Designing a minibinder against a Panicoideae knottin

The target was the knottin scorpion toxin-like domain-containing protein from Panicoideae.

Target sequence: MQIVICHLLATKYILRNLSSSMDARYVALCFFLVLLLHGNPTLAETCRQFVKVHPFCFKAYCNANCFIQGKYTDGSYVKGYRCEGNIFQSVCVCLLCKH

Starting binder: MEVTYKGNKLVIRQKIKNGKDGATIDLVIEYNKKTKKAKLTITDPSKGKTKTVELSLKDAMVIHNATQLLTDHPEVDEDELEKLIDELIEEAKQ

Predicted starting complex, target first:
């Protein structure tokens, strides 16, 4: 809703004042006003780490494993993933977060 | 999955189910770090058949990663899993 209102106001003023750097400054002010008046729209985030022992860890495997783990356990999304260790003694590390 | 490290040897043992009611197939990947040779052994205990194939390190890595995606996540849609495996194969080409 906040972004929609700001977009509508910016569109209206752009149509009325079709020339100038005033349009860019107006859009910036609109975003600043939305932030000041409505507070931070960022939701709280809870994260957990999941580690799987996986020799020969490929990045694509680890990404997929993390995605599936998040989606099919609690609806978490993957904030980060990595293969850790050497090629023979590697693990896939997932950072799974939920709003 | 069972992973064993013996000196220069890495052994990965997995069991793969063919569907919910299907037979379990034993899959063993062995890699010797010193000789730089890999071996894939597939055993179908229901038919008493065992096959062994010599592999490169790259091929052993690809098969292991693909097999883990297929066996660890039976709940995942087949089309989604195919896309994920395609990405894995593309990484292996690098």
């Amino acid at each position: 809703m906040q972004i929609v209102i700001c977009h509508l106001l910016a569109t209206k003023y752009i149509l009325r004042n079709l020339s100038s750097s005033m349009d860019a400054r107006y859009v910036a002010l609109c975003f600043f006003l939305v932030l000041l008046l409505h507070g931070n729209p960022t939701l709280a985030e809870t994260c957990r780490q999941f580690v799987k022992v996986h020799p020969f860890c490929f990045k694509a495997y680890c990404n997929a494993n993390c995605f599936i783990q998040g989606k099919y356990t609690d609806g978490s999304y993957v904030k980060g993933y990595r293969c850790e260790g050497n090629i023979f003694q590697s693990v896939c590390v997932c950072l799974l977060c939920k709003h | 999955m069972e992973v064993t490290y013996k000196g220069n040897k890495l052994v990965i043992r997995q069991k793969i189910k063919n569907g919910k009611d299907g037979a379990t197939i034993d899959l063993v990947i062995e890699y010797n770090k010193k000789t730089k040779k890999a071996k894939l052994t597939i055993t179908d205990p229901s038919k008493g058949k065992t096959k062994t194939v010599e592999l490169s390190l790259k091929d052993a890595m690809v098969i292991h990663n693909a097999t883990q995606l297929l066996t660890d996540h039976p709940e995942v849609d087949e089309d989604e899993l195919e896309k994920l495996i395609d990405e894995l194969i593309e990484e292996a080409k690098q």

All structures and effects on binding were computed by a predictive model, and none was measured.

1. The first candidate carried p.Tyr5Lys in the binder's first strand, where the tyrosine lay against target Phe88 and Gln89 and hydrogen-bonded to the Phe88 backbone. Predicted affinity held level, and the starting design remained the running best. Lysine only grazed those residues, while binder Met1 picked up target Pro55 and binder Asp72 lost its salt bridge to target Lys52. The aromatic ring appeared dispensable.

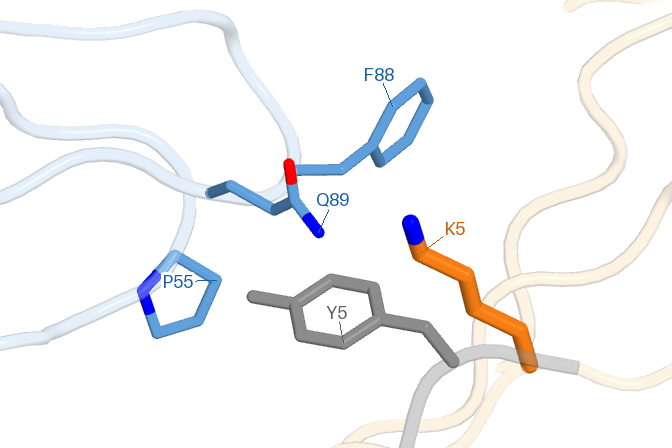
The swap p.Tyr5Lys, with the old side chain in gray, the new one in orange, and target Pro55, Phe88 and Gln89 in blue. In every panel, a dashed line is a polar contact in that particular model; the text goes by what most predictions agree on, which may be fewer bonds.

2. Next came p.Leu10Met, p.Lys33Trp and p.Glu80Ile. Leu10, in the binder's second strand, touched target Phe56 and Phe88, and loop residue Lys33 also met Phe88. Glu80, in its second helix, contacted target Phe67, formed a salt bridge with Lys71 and hydrogen-bonded to Tyr72. The set was predicted to be tolerated, but was not kept. Methionine added target Pro55, tryptophan stayed against Phe88, and isoleucine made no lasting contact, so gains and losses may have cancelled.

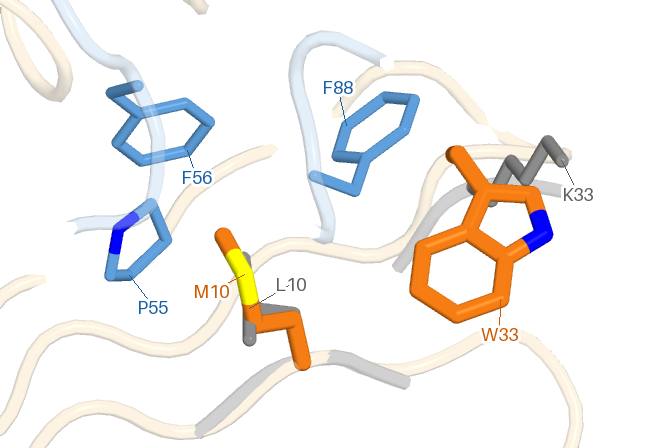
The swaps p.Leu10Met and p.Lys33Trp, with target Pro55, Phe56 and Phe88.

3. This candidate paired p.Ile63Leu, at a first-helix site without regular target contact, with p.Glu80Asp, shortening the acid that engaged target Phe67, Lys71 and Tyr72. Predicted affinity rose, making this the running best. Leu63 stayed off the target, Asp80 retained the glutamate's interactions, and the backbone of binder Asp77 gained a hydrogen bond to Tyr72, although the bridge to target Lys52 disappeared. The shorter acid may have drawn the neighboring loop toward the target helix, but this comparison could not separate the swaps.

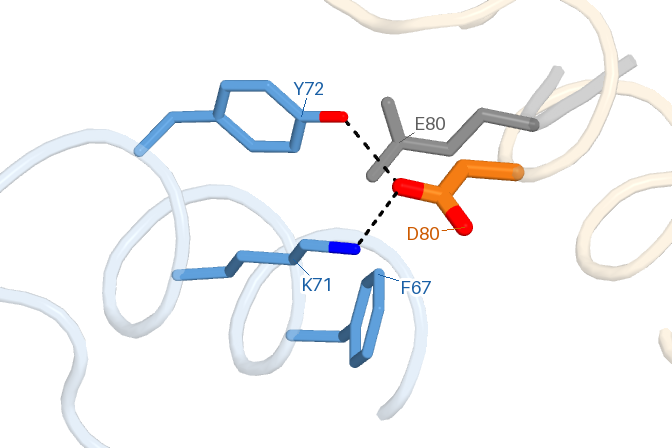
The swap p.Glu80Asp near target Phe67, Lys71 and Tyr72, with the old binder laid onto the new pose.

4. Here p.Lys17Asp in the second strand joined the reversion p.Leu63Ile and p.Ala92Leu in the second helix. None of the replaced residues consistently touched the target in the running best. The combination was predicted to be severely damaging and was dropped. The binder could no longer be placed reliably, leaving no contacts to show which swap was responsible.

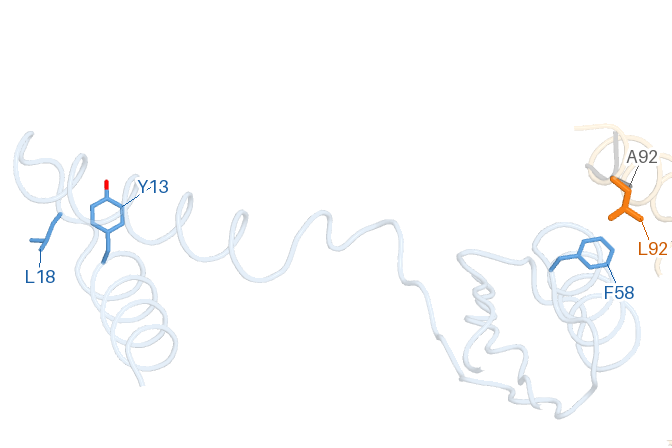
The swap p.Ala92Leu, with target Tyr13, Leu18 and Phe58.

5. The swap p.Leu10Met returned alongside p.Met61Val. In the running best, binder Leu10 touched target Phe88, and Met61 in the first helix touched target Phe56. Predicted affinity was essentially unchanged, so neither was adopted. Met10 additionally reached target Pro55 and Phe56, and Val61 added Phe58, but binder Val62 and Leu88 let go of Phe58. Hydrophobic contact seemed to have been merely redistributed.

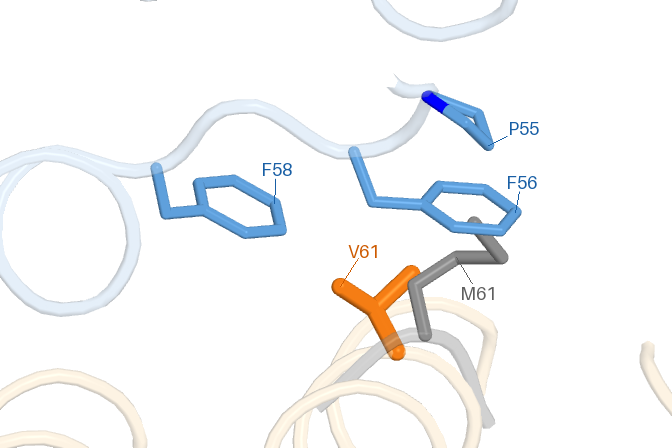
The swap p.Met61Val, with target Pro55, Phe56 and Phe58.

6. The binder loop between the helices received p.Glu75Asp and p.Asp77Glu. Glu75 rested against target Tyr72, to which the Asp77 backbone hydrogen-bonded. Predicted affinity fell, and the running best stood. The backbone bond survived, but Asp75 scarcely reached Tyr72, and the binder shifted, bringing its His64 against target His54 and Pro55. Since charge was conserved, side-chain length at one or both sites probably mattered.

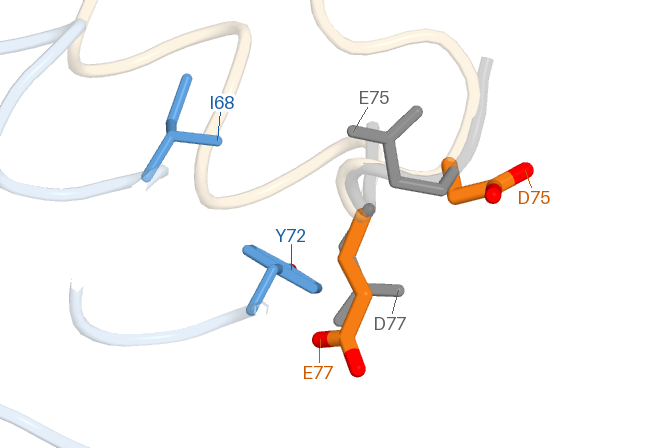
The swaps p.Asp77Glu and p.Glu75Asp, with target Ile68 and Tyr72.

7. A single swap, p.His64Val, followed in the first helix. The histidine had no persistent target contact in the running best, though in the starting design it had met target His54, Pro55 and Phe56. Predicted affinity fell steeply, and histidine stayed. No trustworthy complex emerged. Valine branches close to the backbone and suits helices poorly, so it may have disturbed the helix facing this target loop.

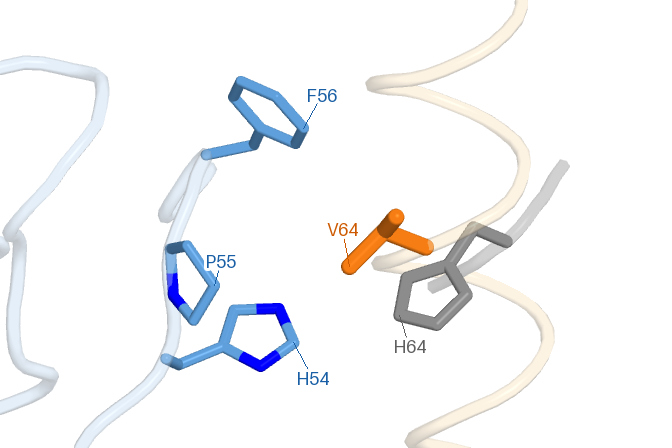
The swap p.His64Val, with target His54, Pro55 and Phe56.

8. Further along that helix, p.Thr71Ala trimmed a residue with no stable target contact. This was predicted to be highly damaging, and the candidate was set aside. The binder's position became uncertain, and the contacts offered no explanation.

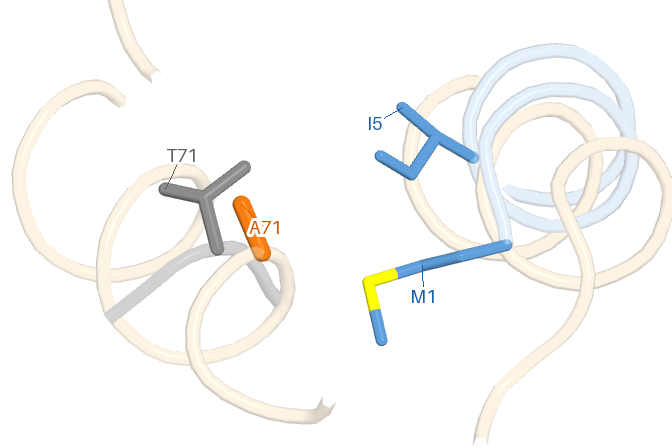
The p.Thr71Ala variant laid onto the earlier design's pose, with target Met1 and Ile5.

9. The reversion p.Asp80Glu lengthened the acid that met target Phe67, Lys71 and Tyr72. A large fall in predicted affinity followed, so aspartate remained. The model found no dependable binding arrangement. This isolated Asp80 as important when binder Leu63 was present. Yet glutamate had made the same interactions in the starting design, suggesting that the preferred length depended on the surrounding sequence.

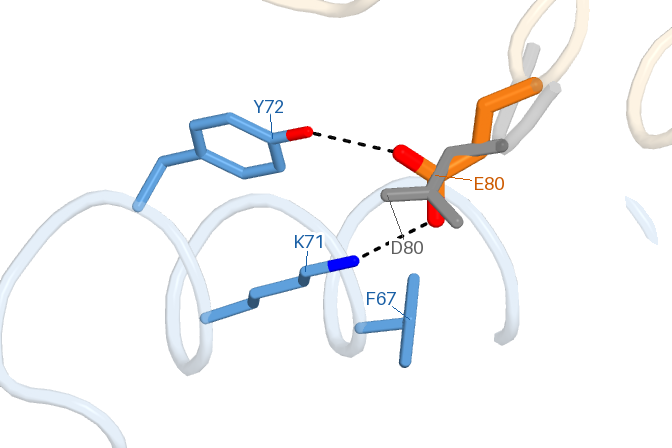
The swap p.Asp80Glu, with target Phe67, Lys71 and Tyr72.

10. The next candidate combined p.Val62Met, p.Leu63Ile and p.Asp77Met. In the binder, Val62 touched target Phe58, Leu63 had no regular target partner, and the Asp77 backbone bonded to target Tyr72. Together the swaps were predicted to be very damaging, and all were discarded. The complex was too uncertain to interpret. Crowding near Phe58, altered helix packing or a changed loop could each have contributed.

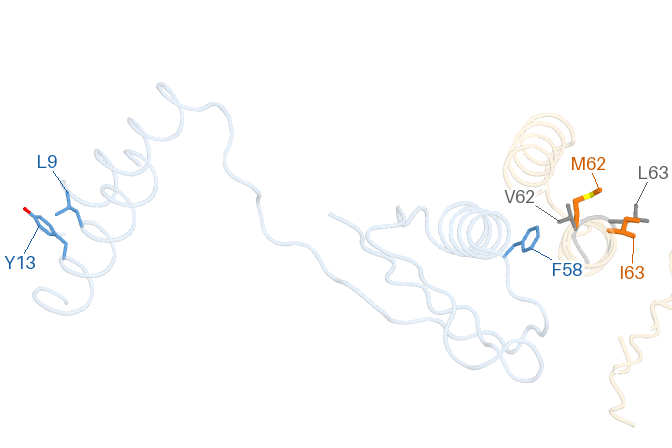
The swaps p.Val62Met and p.Leu63Ile, with target Leu9, Tyr13 and Phe58.

11. The first helix then received p.Asp59Glu, p.Val62Gly and p.Thr71Ala. Of the old residues, only Val62 consistently touched the target, at Phe58. The trio was predicted to be advantageous and became the running best. Gly62 hardly brushed Phe58, while Glu59 and Ala71 stayed out of steady contact. The binder shifted, its Leu69 gaining target Ile68 as its Tyr5 and Lys33 lost packing with target Phe88. Removing the valine side chain may have allowed this resettling, but no swap could be credited alone. Notably, p.Thr71Ala had been predicted to be very damaging by itself, so its effect depended on context.

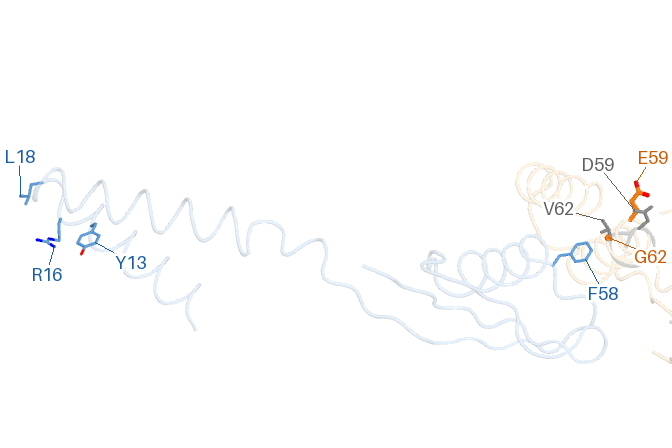
The swaps p.Val62Gly and p.Asp59Glu, with target Tyr13, Arg16, Leu18 and Phe58.

12. Then came p.His73Asp, p.Leu81Val and p.Glu91Lys. Binder loop residue His73 touched target Ile68, while Leu81 in the second helix had no lasting target contact. Glu91, further along, lay against target Phe58, Lys59 and Ala60 and hydrogen-bonded to the backbone of Lys59 and Ala60. Predicted affinity fell sharply, and the running best was retained. No credible placement remained. Lysine cannot accept backbone hydrogen bonds as a carboxylate does and might have repelled target Lys59, though the other swaps could also have been responsible.

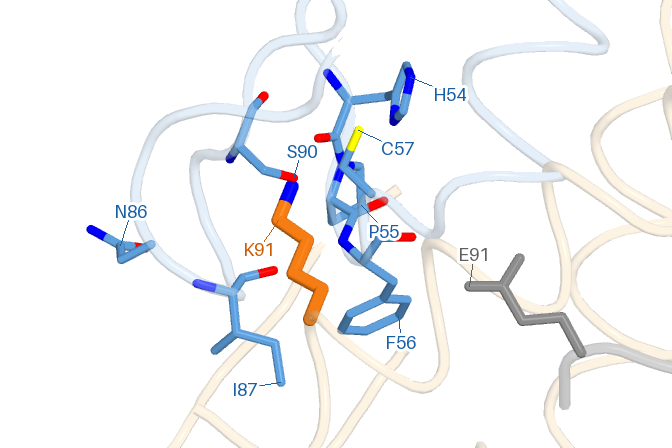
The swap p.Glu91Lys, with the variant laid onto the earlier design's pose and target His54, Pro55, Phe56, Cys57, Asn86, Ile87 and Ser90 drawn.

13. The swap p.Val76Asn changed a loop residue nestled against target Ile68 and Tyr72. It was predicted to be strongly damaging, and valine stayed. The model could not settle on a complex. A polar amide was probably a poor substitute against this hydrophobic patch, where it would have to shed water.

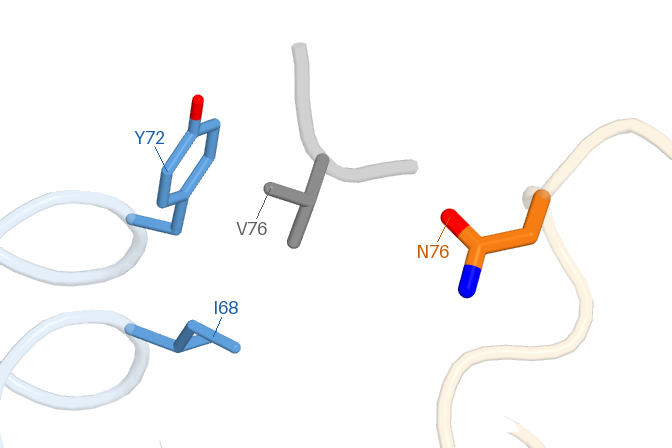
The p.Val76Asn variant laid onto the earlier design's pose, with target Ile68 and Tyr72.

14. Both helices changed with p.Lys58Arg, p.Leu69Ala and p.Leu88Phe. Binder Lys58 touched target Phe58; Leu69 met target Tyr61, Ala64 and Ile68; and Leu88 met target Phe58, Ala60 and Tyr61. Predicted affinity fell far below that of the running best, which was kept. Without a reliable structure the cause stayed open, but alanine could have left a cavity and phenylalanine could have crowded the target helix.

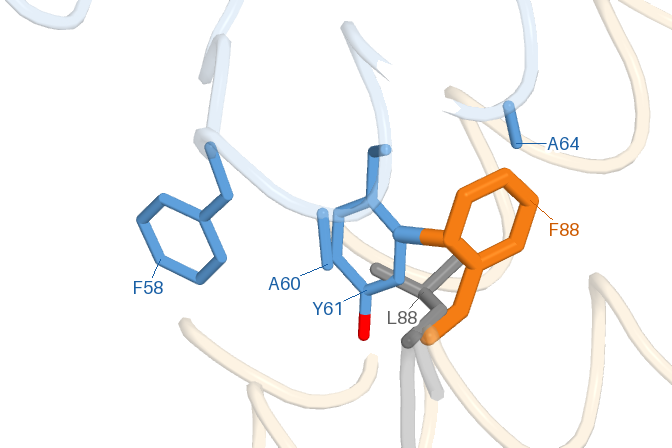
The swap p.Leu88Phe, with target Phe58, Ala60, Tyr61 and Ala64.

15. In the fourth strand, p.Lys36Gly removed a side chain that made no sustained contact with the target. Predicted affinity rose, and this candidate took over as the running best. Glycine also lay away from the target, so the contacts did not explain the gain. An indirect effect on the binder's fold was possible.

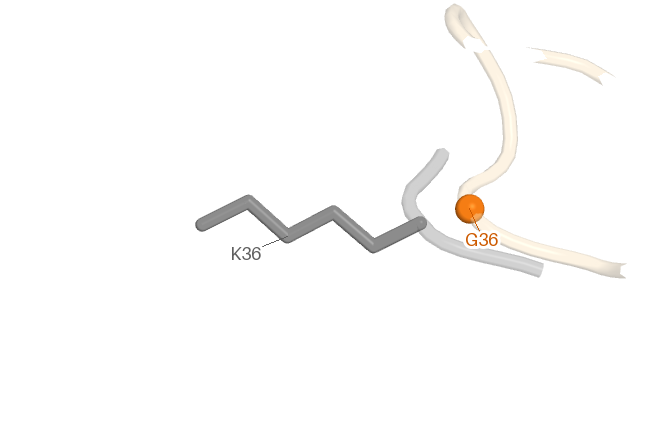
The swap p.Lys36Gly, with no target residue close enough to be drawn.

16. The swap p.Leu88Val shortened the second-helix residue that rested on target Phe58, Ala60 and Tyr61. It was predicted to be damaging, and leucine was retained. Valine kept Ala60 and Tyr61 but lost Phe58, while binder Met1 parted from target Phe88 and binder Leu69 from target Ile68. Leucine's reach and better fit to a helix probably helped seat the binder.

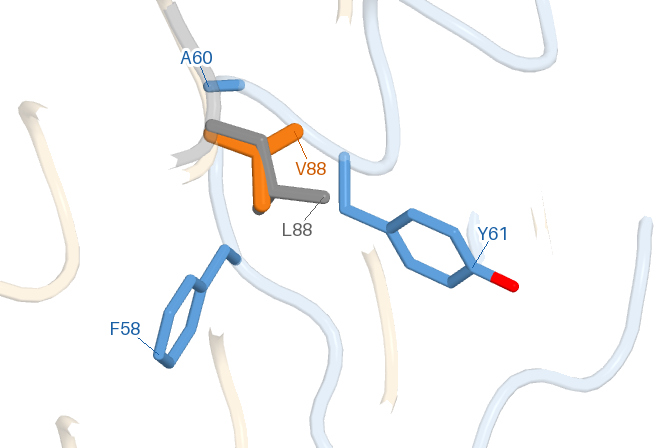
The swap p.Leu88Val, with target Phe58, Ala60 and Tyr61.

The best design overall was candidate 15, with predicted affinity far above that of the start. It carried p.Lys36Gly, p.Asp59Glu, p.Val62Gly, p.Ile63Leu, p.Thr71Ala and p.Glu80Asp.

Final binder: MEVTYKGNKLVIRQKIKNGKDGATIDLVIEYNKKTGKAKLTITDPSKGKTKTVELSLKEAMGLHNATQLLADHPEVDEDDLEKLIDELIEEAKQ

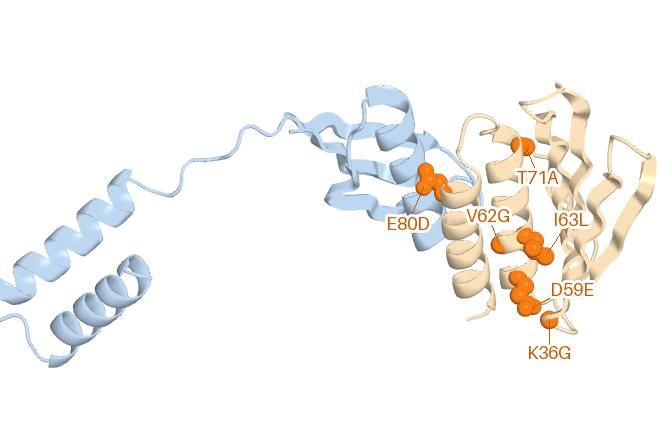
The whole final complex, with the target in pale blue, the binder in pale orange, and side chains that differ from the start as orange spheres.

The predictions favored a binder that laid aliphatic side chains along the target helix: Leu69 against target Tyr61, Ala64 and Ile68; Val76 against Ile68 and Tyr72; Leu84 against Ala64, Phe67 and Ile68; and Leu88 against Ala60, Tyr61 and the preceding loop's Phe58. Binder Met1, Val3, Leu10, Ile12 and Met61 covered the target loops around Phe56 and Phe88, with other hydrophobic residues tolerated at positions 10 and 61.

Polar groups framed this surface in the model. The binder's short acid Asp80 engaged target Lys71 and Tyr72, and its Asp77 backbone also bonded to Tyr72. Binder Glu91 bonded to the backbone of target Lys59 and Ala60, binder Asn65 to that of target Phe56, and binder Asp72 paired with target Lys52.

In the binder, the predictions argued against a polar amide at 76, valine at 64 or 88, and lengthening Asp80 once Leu63 was present. Less certainly, because the swaps came in groups, they disfavored reversing the charge at 91, shrinking Leu69, enlarging Leu88 and exchanging the acids at 75 and 77.